Scientist: Which surface of the bacterial tRNA threonylcarbamoyladenosine biosynthesis protein TsaE does this 87-residue minibinder cover?

The target is: MNMIEKNENKINKIVINSKEAMADLGAKISKILEKGDVLLLIGDLGSGKTTFVKGIVGTAFSPSFTLLNKYDFKDTRIYHLDFYRLEKPDFDLFMELEEVEDEIIIVEWPKFDLPIFKNATVLEFVLKDGYREILVRGEKASEYCSILNKS

The starting binder is: MDDEEFEAYAQSLADRLAAALMRVAEYGEPPEDALETLWEALKELYKDLKRRARSEEQEELAEDAFSALIRELFRLYRRLKERRRRH

This is the structural model for those sequences.
């Protein structure tokens, strides 16, 4: 038994019990990531955000120190950012992000709003006792939920 | 708010913030935190408009106002950065 009946607005919560399961979800999402997609990852330290990104790109480093890491991905690139340590707006960085057209942007700790985030998909990583949950909303929420709920 | 009231409200906020941007642009040596202060005001404007929006049209207007003002702030930043390099 593994079929869950969902309403038309889709259940936007996914339960994750291990780092391997979190990386597997990233790998599933990598199959539907396209040029121009923006993905915002919200969650406390240790909630699984970077592990999820490692699932997307295979090998990733936290960009908390470097602010921005770039990875080759299919026929494009992923800009992987972490705003956690950013105490004030970095206008050079923000202007660069707003000029991105055909690459993928993934932002951990998106504590600064930008126009390019208007059509983002948002994943909220919630730390629970013994497991994690991901809440999905935004532009591709239905698509993400559909992929993530397939076994 | 109806669409006309919302638009007038949004325009009033945007005009005040645009005026603040122009004042900072006129300083030869503006306060070090001027752009951060303007950024916070832009953030509060966006949050306020999104909170008040009751229709897709009003939400889109809020997004357009935010986008336009952010572009003005980036233009100001670029101008200030050029002046500092010359000095």
């Amino acid at each position: 038994m593994n079929m869950i009946e969902k309403n038309e607005n889709k259940i936007n919560k996914i339960v994750i019990n291990s780092k391997e399961a979190m990386a597997d979800l990233g790998a599933k999402i990598s199959k539907i990531l396209e040029k121009g997609d923006v993905l915002l990852l919200i969650g406390d330290l240790g909630s699984g955000k970077t592990t999820f990104v490692k699932g997307i790109v295979g090998t990733a480093f936290s960009p908390s120190f470097t602010l921005l890491n770039k990875y080759d991905f299919k026929d494009t690139r992923i800009y992987h950012l972490d705003f956690y340590r950013l105490e004030k707006p970095d206008f050079d960085l923000f202007m660069e992000l707003e000029e991105v057209e055909d690459e993928i942007i993934i932002v951990e700790w998106p504590k600064f709003d930008l126009p390019i985030f208007k059509n983002a998909t948002v994943l909220e990583f919630v730390l629970k006792d013994g497991y994690r949950e991901i809440l999905v909303r935004g532009e591709k929420a239905s698509e993400y939920c559909s992929i993530l709920n397939k076994s | 708010m109806d669409d006309e009231e919302f638009e007038a409200y949004a325009q009033s906020l945007a005009d005040r913030l645009a005026a603040a941007l122009m004042r900072v642009a006129e300083y030869g040596e503006p306060p070090e935190d001027a752009l951060e202060t303007l950024w916070e005001a832009l953030k509060e404007l966006y949050k306020d408009l999104k909170r008040r929006a009751r229709s897709e049209e009003q939400e889109e207007l809020a997004e357009d106002a935010f986008s336009a003002l952010i572009r003005e702030l980036f233009r100001l930043y670029r101008r200030l950065k050029e002046r500092r390099r010359r000095h």

Colleague: Its second and third helices cover a hydrophobic patch around target F91, F94 and M95, plus the loop leading to P115. Charged target residues, including K88, D92, D113 and K118, border the site. All structures and outcomes here are computed, not measured.

Scientist: How does a variant with F66→Y, I70→L, R78→S and K81→R fare against this first parent?

Colleague: It is predicted to fare far worse. The original residues touch target D113 through P115, M95 and D92. The variant has no reliable placement, so contacts cannot explain the loss.

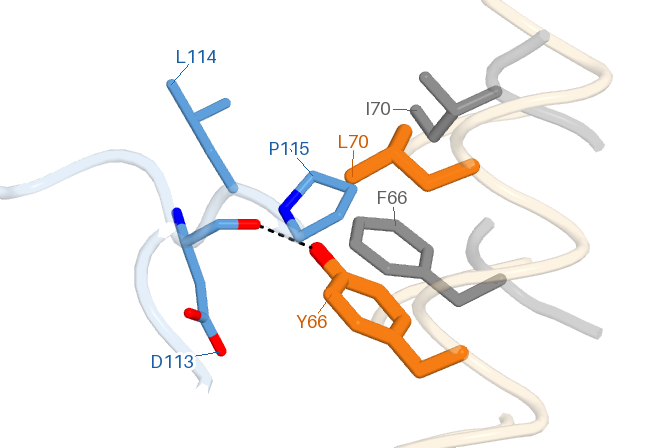
F66→Y and I70→L near target D113, L114 and P115, with old side chains gray, new ones orange and target residues blue. Throughout, dashed lines are the polar contacts of just the one model drawn; some don't hold up in repeat predictions, and the text doesn't count them.

Scientist: Suppose E60→Q, F66→H and L73→Q are introduced. What happens to binding?

Colleague: It is expected to weaken. Binder H66 keeps target D113 and hydrogen-bonds to K118, but leaves L114 and P115. Neutralizing binder E60 removes a salt bridge to K118, and Q73 puts a polar amide against target F91. Any of these could contribute.

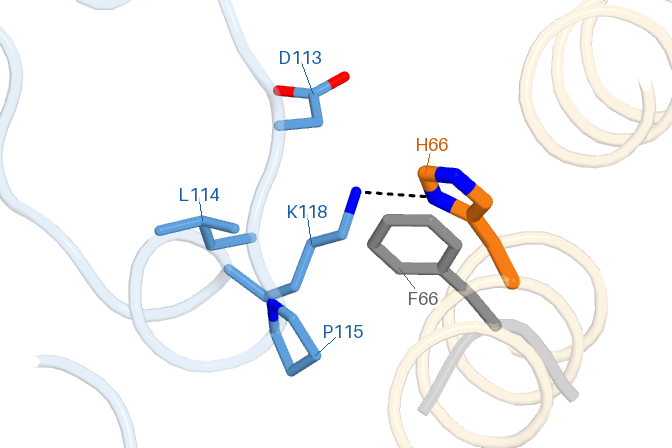
F66→H beside target D113, L114, P115 and K118.

Scientist: Is a variant with L35→V, W39→Y and R78→F expected to bind less well than the parent?

Colleague: Yes, much weaker binding is predicted, with no dependable pose. The parent's W39 spans target P89, F91, F94 and F112, and its L35 also meets F91. Smaller side chains may cover that patch poorly.

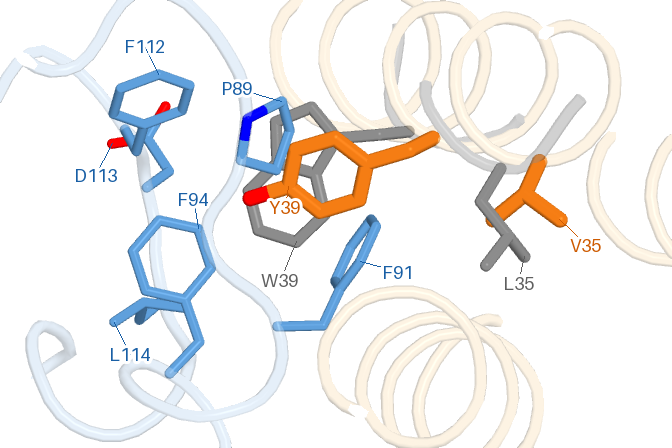
W39→Y and L35→V, overlaid on the parent's pose, near target P89, F91, F94 and F112.

Scientist: How do L35→F, E36→G, E60→K and F66→Y compare with the parent?

Colleague: They are predicted to fare worse. Glycine gives up packing on target K88, and binder K60 faces target K118 with a like charge, probably a repulsive one. Binder Y66 hydrogen-bonds to the target's D113 backbone and binder R71 pairs with target E98, apparently without compensating.

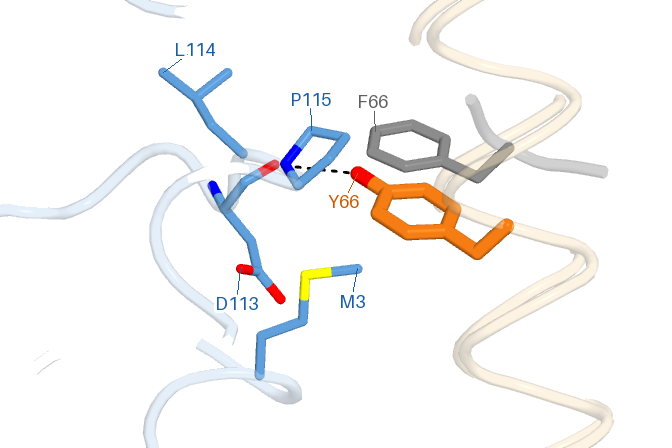
F66→Y beside target M3, D113, L114 and P115.

Scientist: What happens if E36→F, K50→R and F66→H are introduced?

Colleague: Predicted binding improves, making this the parent. Where glutamate meets only target K88, binder F36 also covers P89 and F91, plausibly extending the hydrophobic interface. Binder R50 grazes target K6, binder H66 retains target D113, and binder D64 gains a salt bridge to K118. Histidine also appears in an earlier losing variant, so it guarantees nothing.

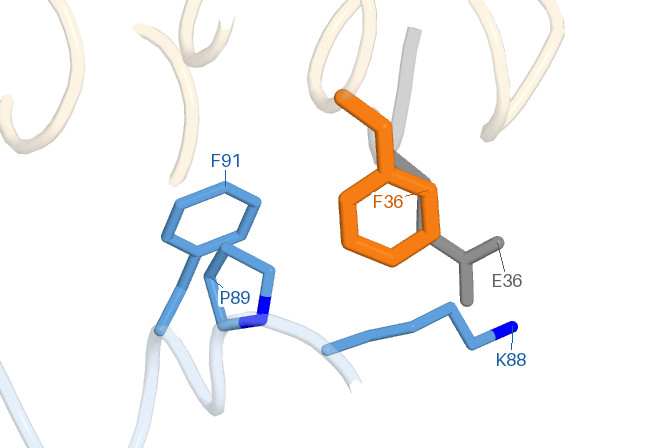
E36→F beside target K88, P89 and F91.

Scientist: Is the variant with L35→Y, I70→L, F74→L and Y77→F predicted to bind less well?

Colleague: Yes, far weaker binding is expected. Binder L74 no longer reaches target M95, and binder F77 keeps its packing but lacks the hydroxyl that bonds to target D92. Those losses may outweigh binder L70 reaching target L114.

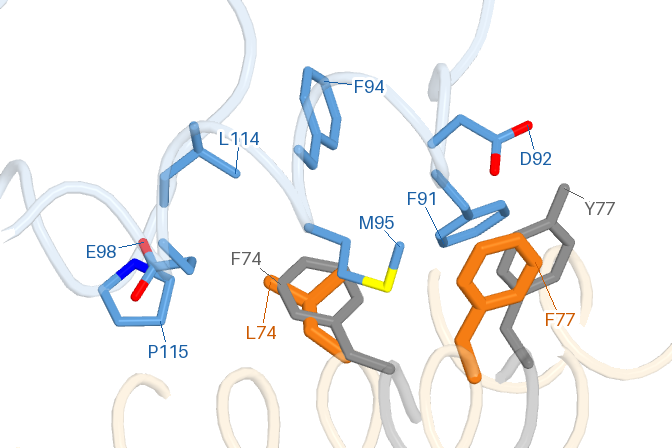
F74→L and Y77→F near target F91, D92, F94, M95 and E98.

Scientist: How does the variant with S67→V, I70→L and R78→K fare?

Colleague: Better, by prediction, and it becomes the parent. Binder L70 extends from target P115 to D113 and L114, while V67 offers P115 a nonpolar neighbor, suggesting a snugger fit. Binder K78 keeps target M95 but loses arginine's salt bridge to E99. Elsewhere, binder Y46 meets target N2 and M3, and R50 bonds to the target's E5 backbone.

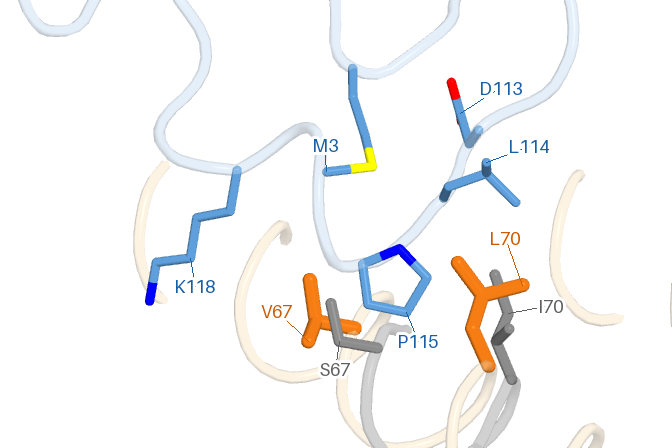
I70→L and S67→V near target D113, L114, P115 and K118.

Scientist: Suppose we add R50→V, E63→D and H66→K. What follows?

Colleague: Modelled binding weakens sharply. Valine cannot make arginine's bond to target E5, and the shorter aspartate loses target M3, K6 and K118. Binder K66 forms a salt bridge with target D113 but leaves M3. Releasing the target's N-terminal segment probably matters.

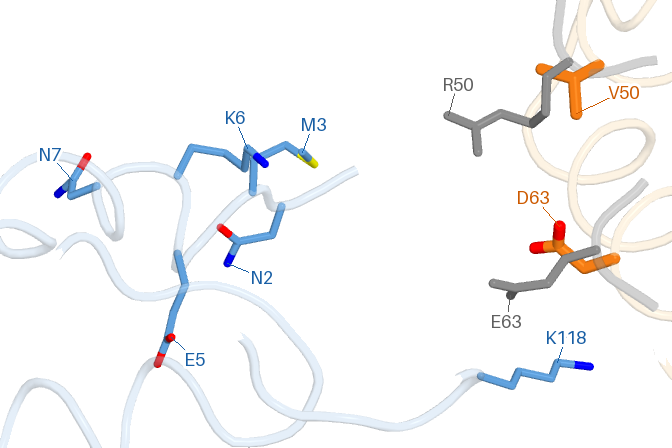
R50→V and E63→D near target M3, E5, K6 and K118.

Scientist: Would one anticipate a loss from H66→R, Y77→F and K81→R?

Colleague: Yes, a large one is predicted. In the parent, H66 hydrogen-bonds to target D113, while Y77 and K81 both engage target D92. Phenylalanine cannot supply tyrosine's bond, but the pose is too uncertain to say more.

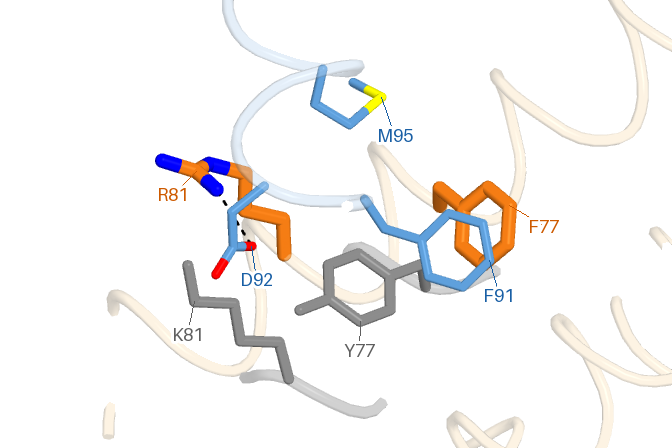
Y77→F and K81→R beside target F91, D92 and M95.

Scientist: How do F36→D, R50→A and E59→Q fare?

Colleague: Worse, in the predictions. Binder D36 gains a salt bridge to target K88 but abandons P89 and F91, and alanine loses the bond to target E5. Binder E59 has little contact to lose. The new charge pair seems insufficient compensation.

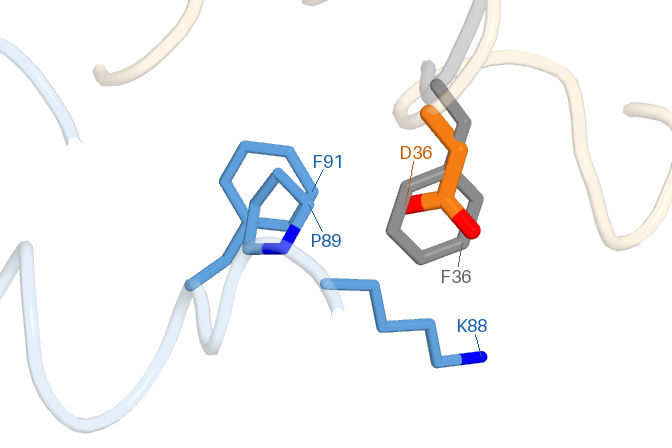
F36→D beside target K88, P89 and F91.

Scientist: What would L35→M, W39→L and E63→F do to binding?

Colleague: It is expected to weaken greatly. Binder M35 still meets target F91, but L39 falls short of target F94 and F112. Binder F63 keeps packing yet cannot form the salt bridge to target K6. Both lost reach and lost charge may count.

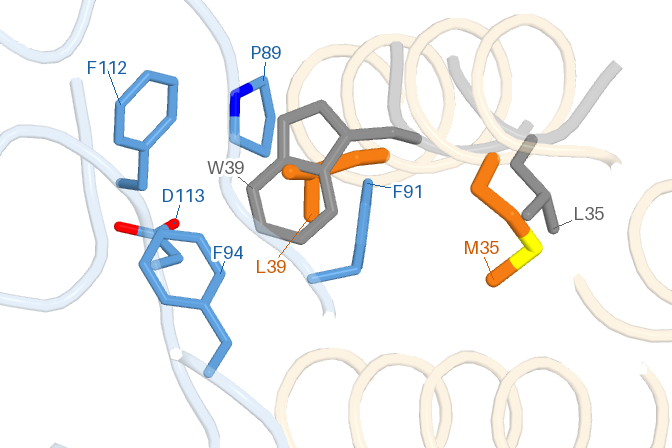
W39→L and L35→M near target P89, F91, F94 and F112.

Scientist: Would a variant with W39→N, Y46→F and V67→I be expected to bind less well?

Colleague: Yes, far weaker binding is predicted, with no trustworthy placement. Small, polar asparagine seems a poor replacement for tryptophan against the target's phenylalanines, though the other substitutions could disturb packing on target N2, M3 and P115.

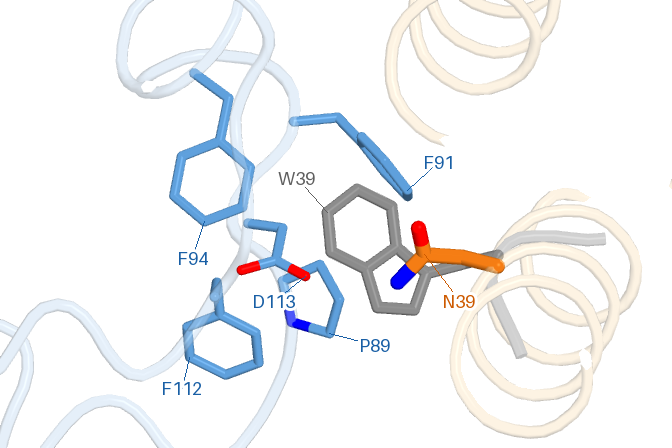
W39→N near target P89, F91, F94 and F112.

Scientist: How does a variant carrying F36→W, R50→M, R52→A and L80→V compare?

Colleague: It is computed to fare far worse. Despite its size, binder W36 loses target F91. Binder M50 touches target M1 and K6 but makes no bond to E5. Positions 52 and 80 have no lasting target contact, so any effect there goes unexplained.

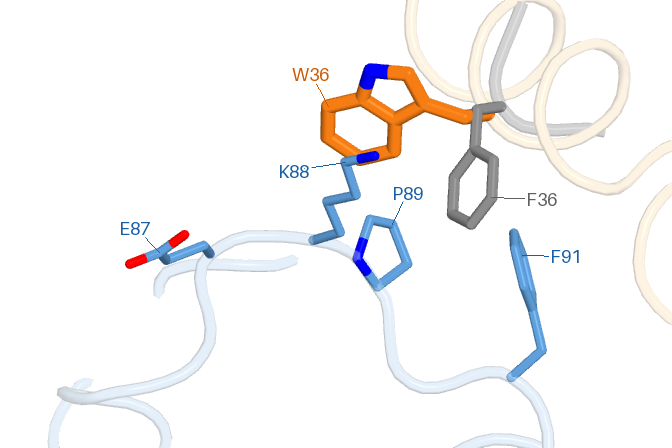
F36→W near target E87, K88, P89 and F91.

Scientist: Suppose the substitutions are Y46→Q, R50→G and F74→K. What then?

Colleague: Predicted binding drops steeply, and no clear pose emerges. The parent's F74 lies among target F91, F94, M95, L114 and P115, where burying a charge is probably costly. The other substitutions replace side chains holding the target's N-terminal segment.

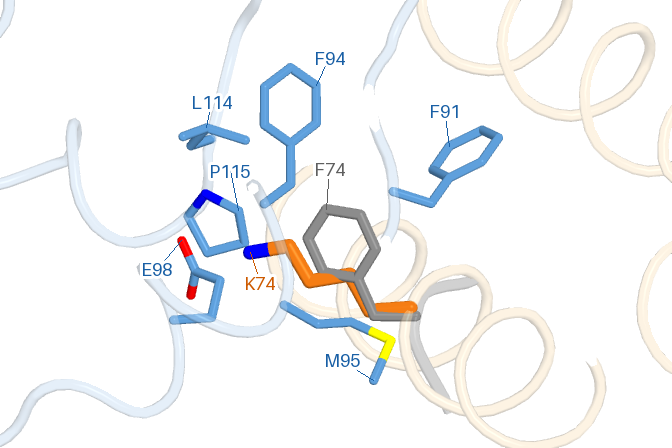
F74→K, overlaid on the parent's pose, near target F91, F94, M95, E98, L114 and P115.

Scientist: Is a variant with F36→M, H66→R and K81→Y predicted to bind less well?

Colleague: Yes, much weaker binding is expected. These substitutions replace the ring on target F91, the histidine bonded to D113 and the charge paired with D92. Without a credible pose, the cause stays open.

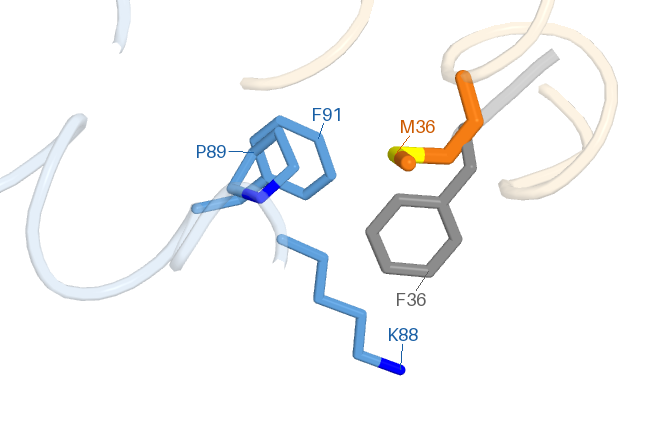
F36→M near target K88, P89 and F91.

Scientist: How do A10→V, E40→D, R71→K and L73→F fare?

Colleague: They are predicted to fare better and are carried forward. Binder K71 stays on target P115 and binder F73 on target F91, where ring against ring may help. Binder V10 and D40 make no lasting target contact. Binder R50 gains a bond to the target's N2 backbone, but some packing disappears elsewhere, so contacts only partly explain the gain.

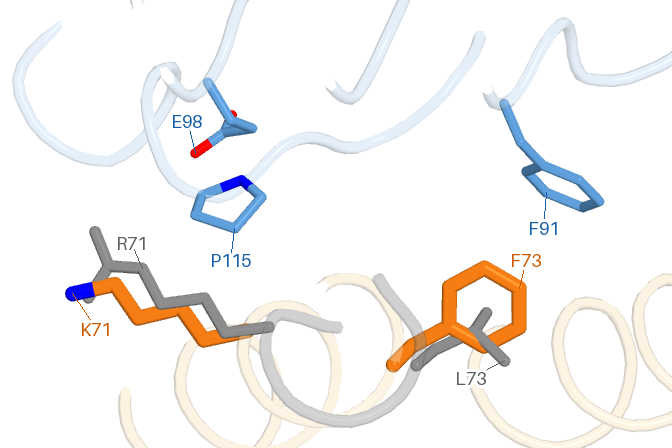
R71→K and L73→F near target F91, E98 and P115.

Scientist: What happens on introducing R50→A, H66→L and L70→Q?

Colleague: Modelled binding weakens greatly. Alanine loses the backbone bonds to target N2 and E5, and binder L66 keeps target M3 but leaves D113. Binder Q70 bonds to the target's D113 backbone while surrendering L114, seemingly too little in return.

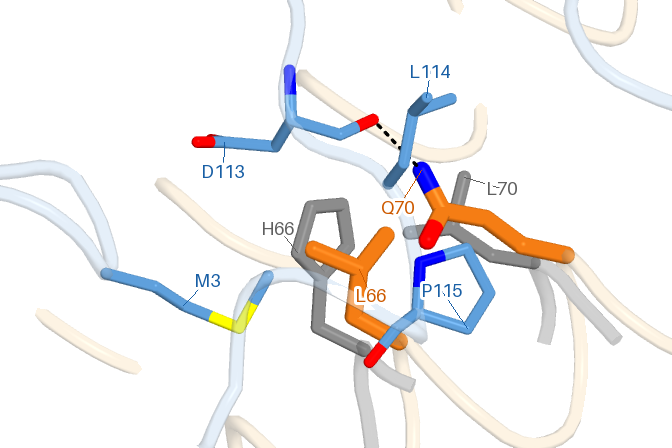
L70→Q and H66→L near target M3, D113, L114 and P115.

Scientist: Would the variant with Y46→F, F74→Y and K78→R be expected to bind less well than the parent?

Colleague: Yes, far weaker binding is predicted. Binder F46 loses target N2 and M3, Y74 loses target L114, and R78 lacks the salt bridge that lysine makes to target E99 in this parent. Bonds to target E5, K6 and D113 also vanish, suggesting that conservative substitutions can together unsettle a wide area.

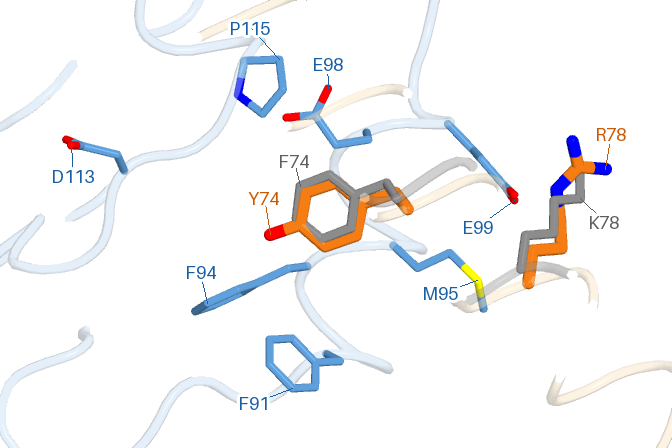
F74→Y and K78→R near target F94, M95, E98, E99 and P115.

Scientist: How does the variant with W39→L, H66→R and K81→L fare?

Colleague: Far worse, by prediction, and its placement is unresolved. It gives up tryptophan's broad face on target P89, F91 and F94, along with the parent's partners for D113 and D92. Any of these might be responsible.

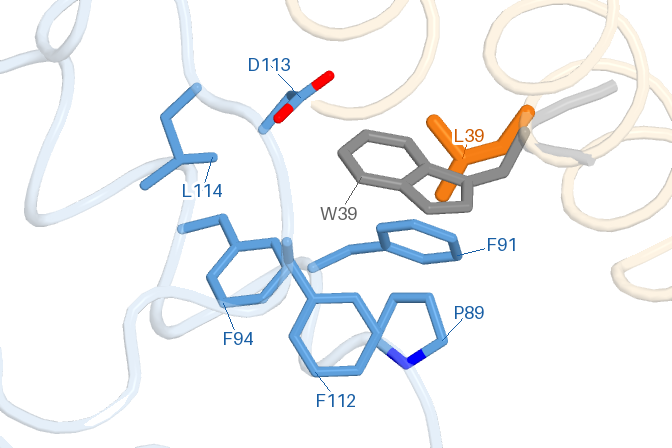
W39→L, overlaid on the parent's pose, near target P89, F91, F94 and F112.

Scientist: Which design comes out best overall?

Colleague: The one combining A10→V, E36→F, E40→D, K50→R, F66→H, S67→V, I70→L, R71→K, L73→F and R78→K. It is predicted to be far better than the start, with a confidently modelled interface.

Its sequence is: MDDEEFEAYVQSLADRLAAALMRVAEYGEPPEDALFTLWDALKELYKDLRRRARSEEQEELAEDAHVALLKEFFRLYKRLKERRRRH

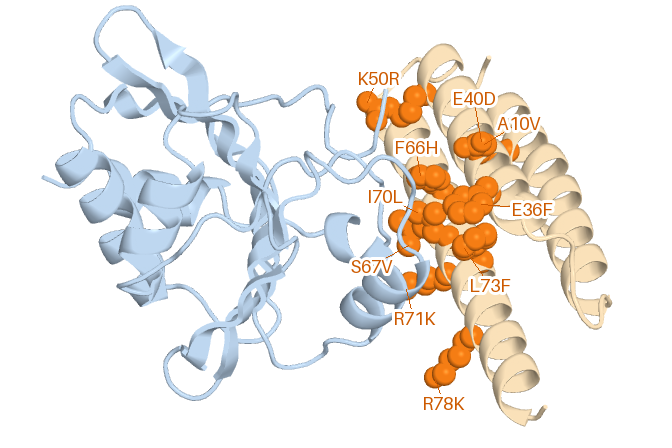
The final complex, with the target pale blue, the binder pale orange and side chains that differ from the start as orange spheres.

Scientist: What does this target want from a binder?

Colleague: The substitutions always come in groups, so individual preferences are inferred. The predictions favor aromatic coverage of target P89, F91, F94 and M95 by binder F36, W39, F73, F74 and Y77, with nonpolar V67 and L70 against target P115.

Around that core, they favor matched polar partners: binder Y77 and K81 for target D92, H66 for target D113, K78 for target E99, and acidic E63 and D64 for target K6 and K118. Binder Y46 and R50 hold the target's N-terminal segment through packing and backbone hydrogen bonds.

They disfavor shrinking binder W39, replacing F74 or R50, swapping H66 for lysine, arginine or leucine, and disturbing the partners of target D92. They also suggest avoiding a new salt bridge or hydrogen bond that comes at the cost of established packing.